Q: The target is an antifreeze protein from Mycenaceae, possibly one domain of it: MALNLNYAANTYLAVTLPASSSYLQAPASLGLLHPGVAHVGQVGAMADVQLVSVPKDEWEVSEAKRAEILAAFKAVGRVDVQEPKQRAKRGGDEL

The starting minibinder is: MSSSKKLDKILIRIAKILARSVKRIVEENWETLSYEDANRIAVTADSIMRALRESSGEKSIIDEIHYKMKKVLTEFKLHQ

This is the structural model for those sequences.
């Protein structure tokens, strides 16, 4: 299912949940892990990958604020910050 | 039993080839690959990765490869 993203207003985090996670049955609860964060939805057909939004204003306040937000979600899964459609250089990320 | 380590090396190699192939396919077809086709690729590749994991004694290595593949698919799905 395609998600409607607004990068002008938000930063997005993709949270990949382990198979044992209780959030797999209640992914909307991810929106409760930090003030201002909202659960957006499942990424495509991958039920273990869930997207959350962070208001740009909050994300850009400080490195400490970003670290605080990331820590809340890293406690429950693997977290990837999403960037708008740009061709970023991907040196060294081997498969 | 003595051949299980050889099998694990083969399964890891297959997982890496799958992940690299998926990455190449989505990157080379970024503008033409439909959302629906990308979902079919993701479901199929995920099933294969799970099967490789179940057959492997090196589950942690397979899980890391699988996660990196999901990361590529996520970037594609969100920005298509």

A: Every structure and every verdict on binding here comes from computation rather than measurement.

Q: What does Leu78→Tyr do, at the end of the binder's third helix?

A: Predicted binding is weaker. Leucine sits against the target's Leu5, Val43, Leu51 and Gln82. Tyrosine trades the last two for target Leu3 and a backbone hydrogen bond to Tyr7, while binder His79 loses its hold on that same Tyr7. The ring probably fits this mostly nonpolar patch less well.

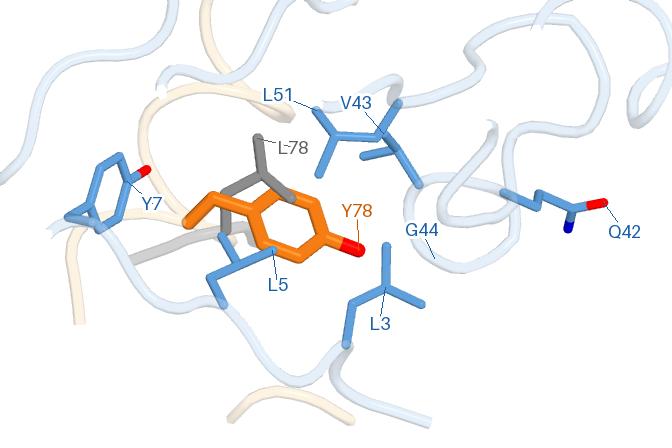
Leu78→Tyr near Leu3, Leu5, Val43 and Leu51, with the old side chain gray, the new one orange and target residues blue. These views use one predicted model apiece and draw its polar contacts as dashes; the text counts only contacts that most of the models share.

Q: And Tyr67→Glu, earlier in that helix?

A: The design ranks lower. Tyrosine lies against target Thr16 and Arg78 and hydrogen-bonds to Asp80. Glutamate keeps only Arg78, forming a salt bridge there while binder Glu64 loses its own. One charge pair seems merely to replace another, at the cost of the ring's contacts.

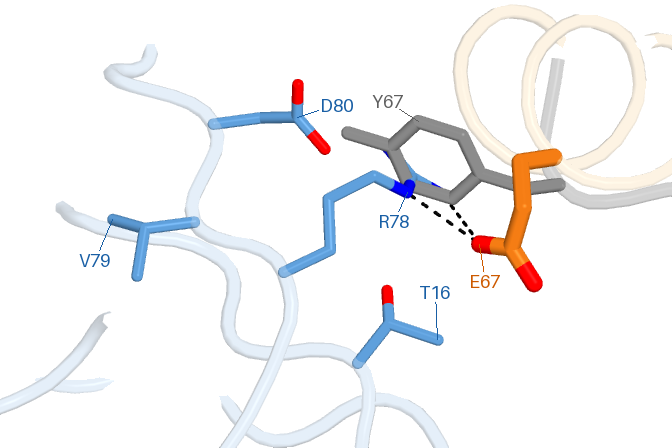
Tyr67→Glu with target Thr16, Arg78 and Asp80.

Q: What about Leu78→Ala?

A: It is far less likely to bind, by the model, which finds no dependable placement for the binder. A methyl group presumably cannot cover the target's Leu5, Val43 and Leu51 as leucine does.

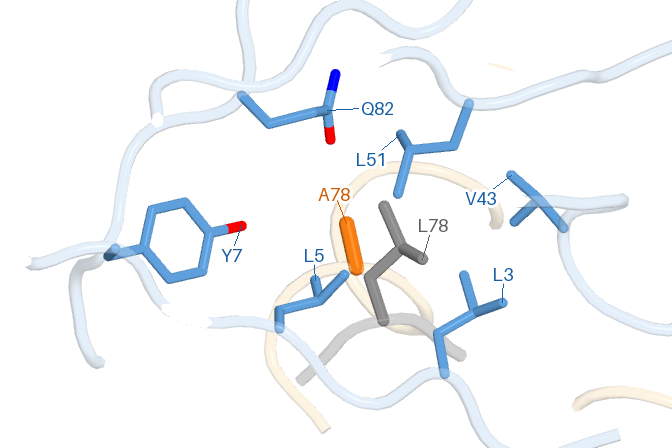
Leu78→Ala with target Leu5, Val43, Leu51 and Gln82.

Q: How does His79→Met fare, in the binder's tail?

A: The modelled interaction gets weaker. Histidine touches target Tyr7 and Glu83, hydrogen-bonding to the former and to the latter's backbone. Methionine lacks the ring's polar nitrogens and rests on target Gln86 instead. Binder Leu78 also slips off target Val43, which may add to the cost.

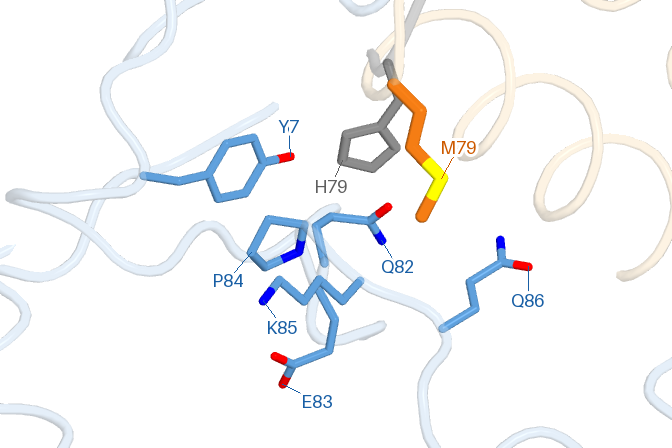
His79→Met with target Tyr7, Glu83 and Gln86.

Q: What comes of Asp46→Asn, in the second helix?

A: Predicted binding is stronger, and this design becomes the template. Aspartate has no consistent partner, and asparagine only grazes target Met46, so contacts explain little. A neutral amide may be easier than a charge to place beside that nonpolar side chain.

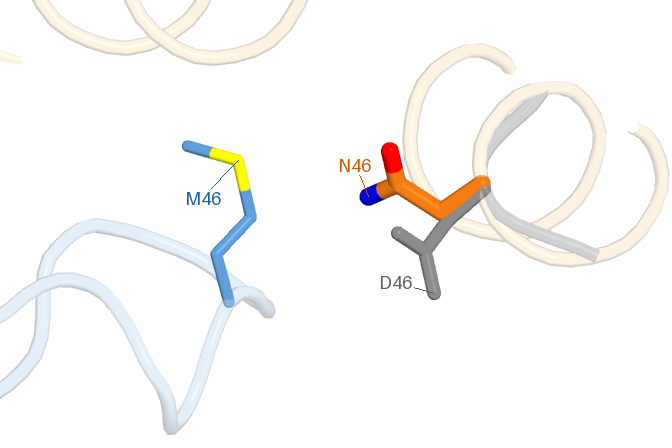
Asp46→Asn beside target Met46.

Q: With Asn46 in place, what does Leu78→Ile do?

A: It is inferior by the score. Isoleucine meets the same target residues as leucine, Leu5, Val43, Leu51 and Gln82, so the contacts offer no clear reason. Branching nearer the backbone could suit the helix or the patch less well.

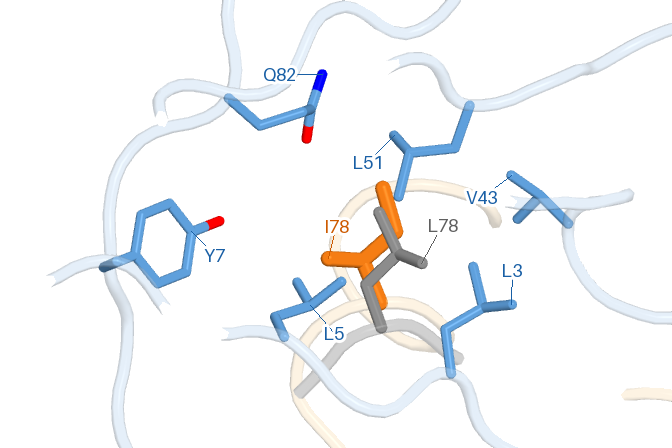
Leu78→Ile with target Leu5, Val43, Leu51 and Gln82.

Q: And Lys70→Asn, in the third helix?

A: That ranks lower than the template. Lysine lies along target Met46 and Val49 and forms a salt bridge with Asp48. The shorter, neutral asparagine keeps Met46 and hydrogen-bonds to Asp48, but loses Val49. Both reach and charge probably help here.

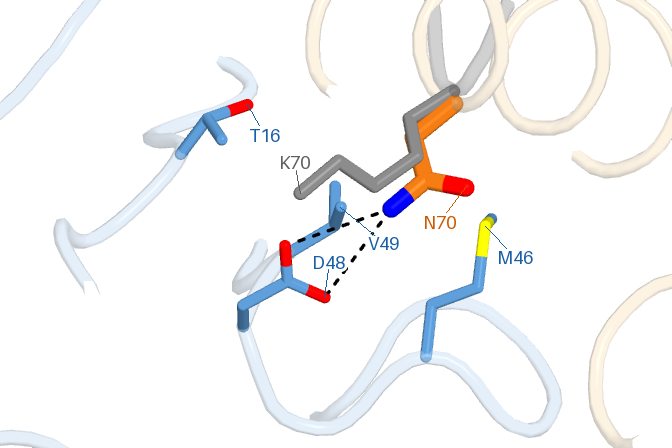
Lys70→Asn with target Met46, Asp48 and Val49.

Q: One helical turn along, what about Thr74→Ala?

A: Predicted binding is much weaker, and no reliable arrangement of the complex emerges. Threonine nestles against target Val43 and Val49, and alanine likely leaves a gap there in the middle of the interface.

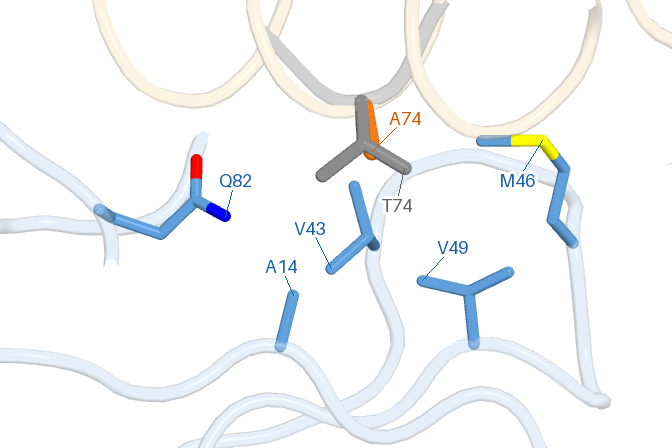
Thr74→Ala with target Val43, Met46 and Val49.

Q: How does Glu64→Ala turn out, on the same helix?

A: The design ranks far lower. Glutamate forms a salt bridge with target Arg78, which alanine hardly reaches. Binder Ala19 and Arg20 also let go of target Leu95. The charge pair appears to secure this end of the helix.

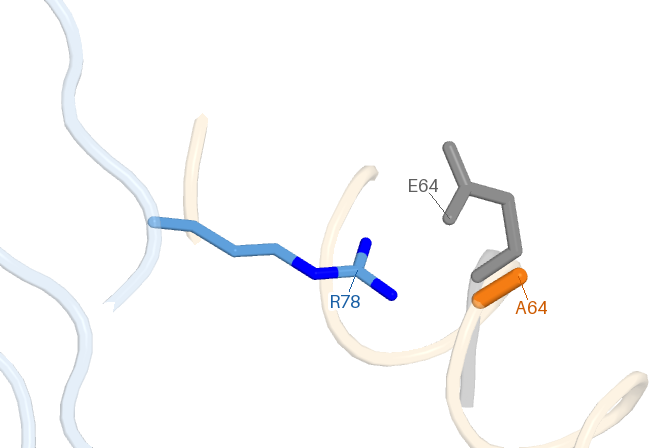
Glu64→Ala beside target Arg78.

Q: What does Lys71→Arg do, in the middle of that helix?

A: Predicted binding is about the same, so the template stays. Lysine forms salt bridges with target Asp80 and Asp93. Arginine, also positive, keeps the first and exchanges the second for a hydrogen bond to target Gln82.

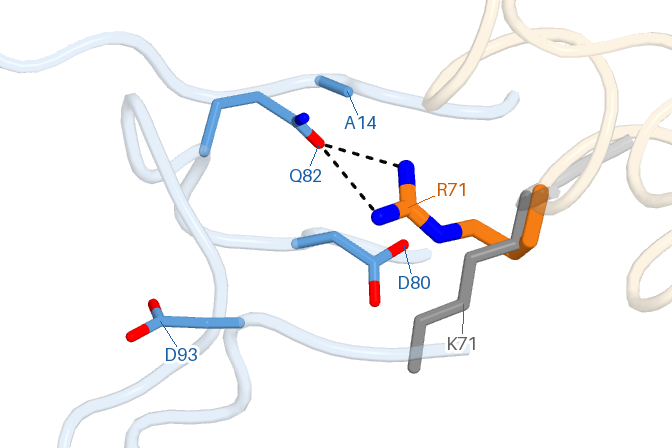
Lys71→Arg with target Asp80, Gln82 and Asp93.

Q: What about Leu78→Tyr, now alongside Asn46?

A: The modelled interaction is again weaker. Of leucine's partners on the target, tyrosine retains only Val43, giving up Leu5, Leu51 and Gln82. That further suggests a poor fit for the ring.

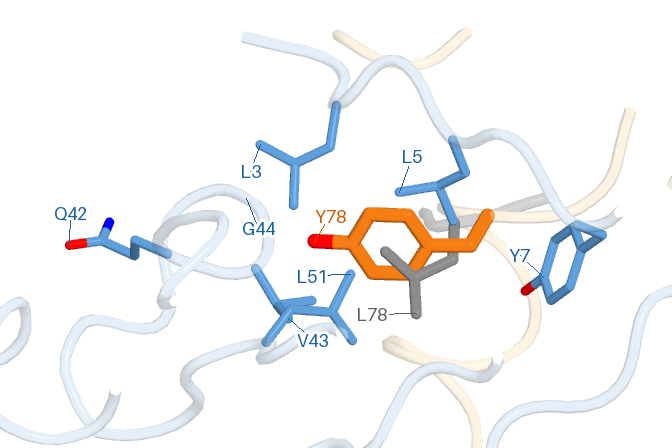
Leu78→Tyr with target Leu5, Val43 and Leu51.

Q: And Leu73→Gln, also in the third helix?

A: It ranks roughly level with the template and is not kept. Both side chains rest against target Met46, so glutamine's carbons can apparently stand in for leucine's despite its polar tip.

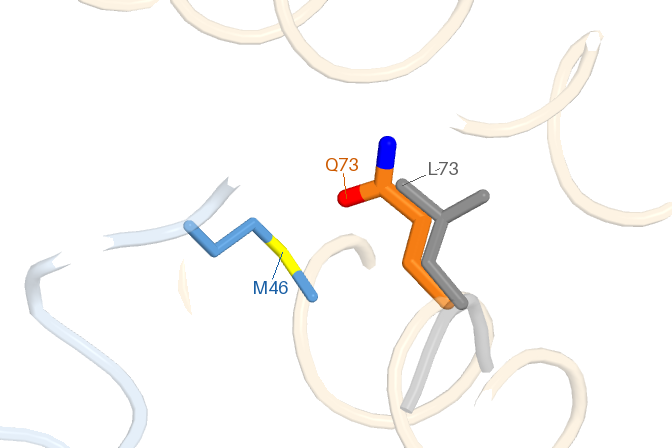
Leu73→Gln beside target Met46.

Q: What happens with Glu31→Asp, in the loop after the first helix?

A: This design is more likely to bind, by the model, and is the new template. Glutamate has no lasting contact, and the shorter aspartate just brushes target Arg87. Opposite charges may help, but the contacts do not account for the gain, especially as binder His79 loses its hydrogen bonds to target Tyr7 and Glu83.

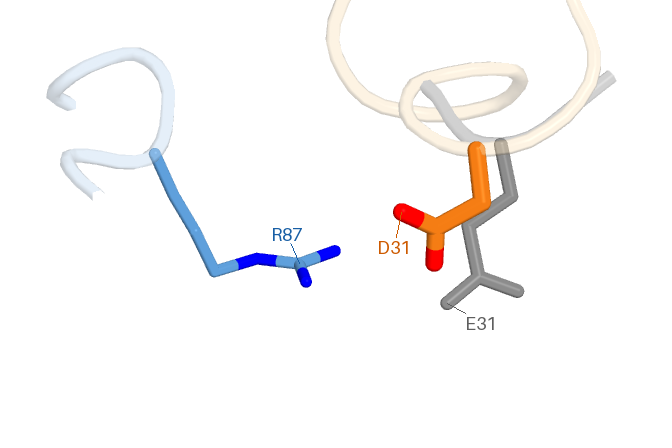
Glu31→Asp beside target Arg87.

Q: With Asn46 and Asp31 carried forward, what does Ala19→Pro do in the first helix?

A: The modelled interaction gets much weaker. Alanine touches the target's terminal Leu95 and proline does not, while binder Thr74 also loses target Val49. Proline cannot donate the backbone hydrogen bond a helix needs, so it may distort the binder.

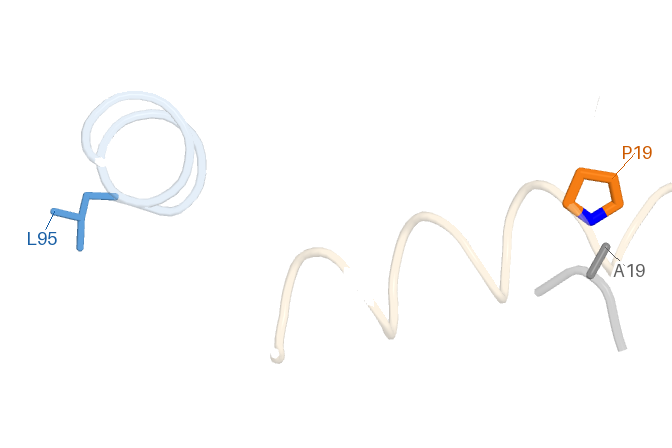
Ala19→Pro beside target Leu95.

Q: And Ala19→Gly?

A: The ranking hardly moves, and alanine stays. Glycine also gives up target Leu95, though binder His79 regains its hydrogen bonds. The Leu95 contact looks dispensable, which points to backbone strain as proline's likelier problem.

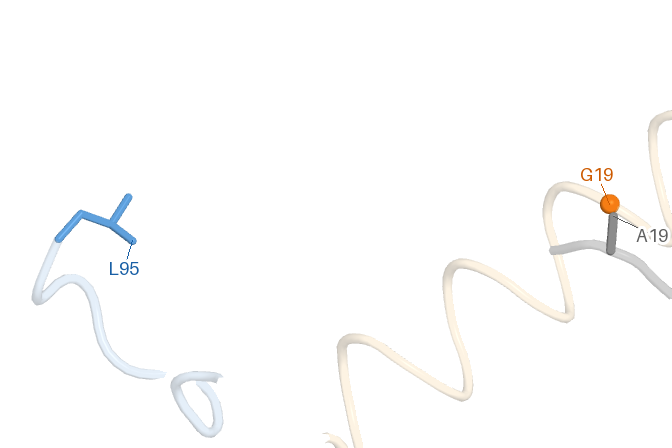
Ala19→Gly beside target Leu95.

Q: How does Lys77→Leu fare, late in the third helix?

A: Predicted binding is much stronger, and the replacement joins the template. Both residues lean on target Val43, but leucine offers that nonpolar neighbour an uncharged surface, a plausible source of the gain. The binder also shifts: its Trp30 meets target Lys85, its Asn39 meets Gly44 and its Ala42 meets Met46, while its Arg20 and Lys68 release the target's Leu95 and Glu94.

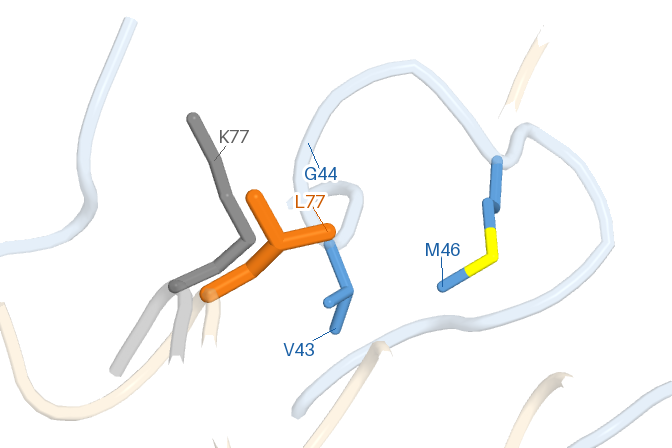
Lys77→Leu with target Val43, Gly44 and Met46.

Q: On the template with Leu77, what about Lys71→Ile?

A: The two are comparable by the score, so lysine remains. Isoleucine still touches target Asp80 but cannot form lysine's salt bridge, and binder Lys70 and Thr74 lose target Val49. This charge pair seems to contribute little.

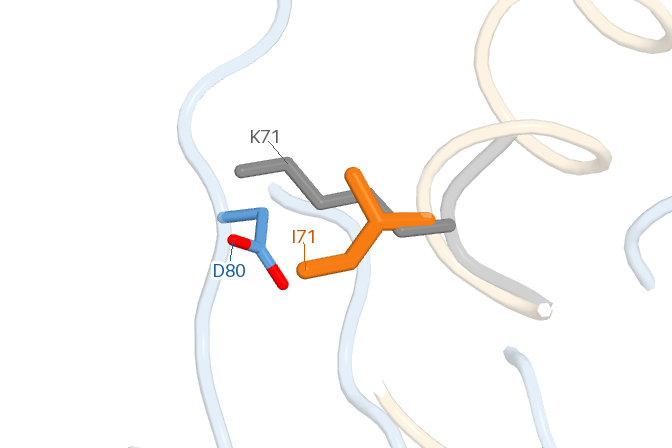
Lys71→Ile beside target Asp80.

Q: And Lys71→Arg on that template?

A: Predicted binding is essentially unchanged, and the template stands. Arginine preserves both the close contact and the salt bridge with target Asp80, though binder Thr74 loses target Val49. The position appears tolerant.

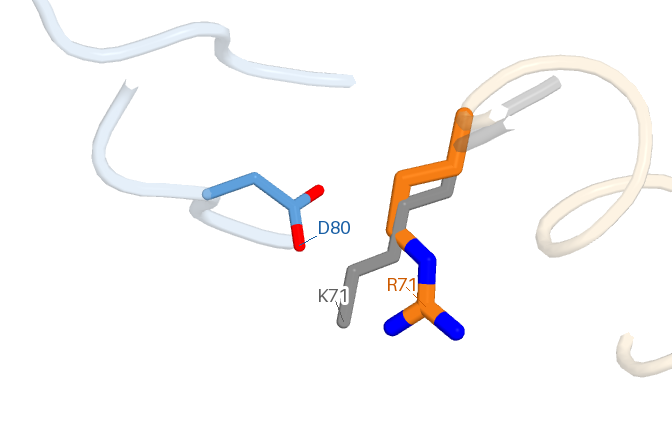
Lys71→Arg beside target Asp80.

Q: Which design is best overall?

A: The one carrying Glu31→Asp/Asp46→Asn/Lys77→Leu, which ranks far higher than the start and has a confidently predicted interface.

Its sequence is: MSSSKKLDKILIRIAKILARSVKRIVEENWDTLSYEDANRIAVTANSIMRALRESSGEKSIIDEIHYKMKKVLTEFLLHQ

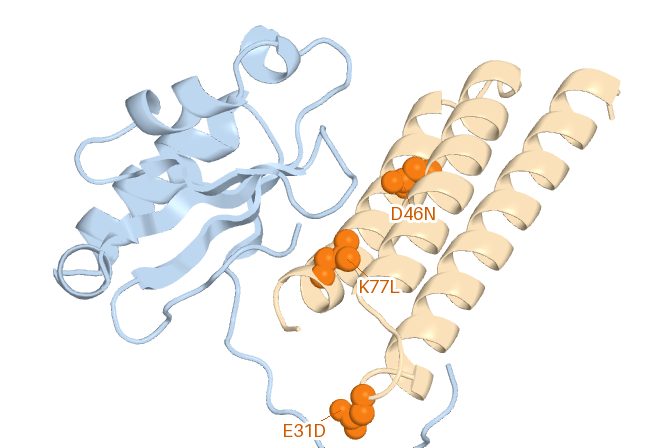
The final complex, target pale blue and binder pale orange, with side chains that differ from the start as orange spheres.

Q: What does this target want from a binder?

A: The predictions favor a helix that covers the target's nonpolar patch around Val43, Val49 and Leu51, using binder Thr74, Leu77 and Leu78. Beside it, they favor an acid at binder position 64 for target Arg78, tyrosine at 67 for Thr16 and Asp80, a long positive side chain at 70 for Asp48, and histidine at 79 near Tyr7. At the edges they prefer neutral Asn46 and the shorter acid Asp31, which in the final model hydrogen-bonds to the backbone of target Ala88. Binder Tyr35 and Asn39 also bond to the target's backbone, but neither is varied, so their worth is unknown.

Binder positions 71 and 73 accept the replacements tried, and contact with target Leu95 appears optional. The predictions most strongly disfavor alanine at binder positions 64, 74 or 78 and proline at 19, and even isoleucine or tyrosine at 78 falls short of leucine.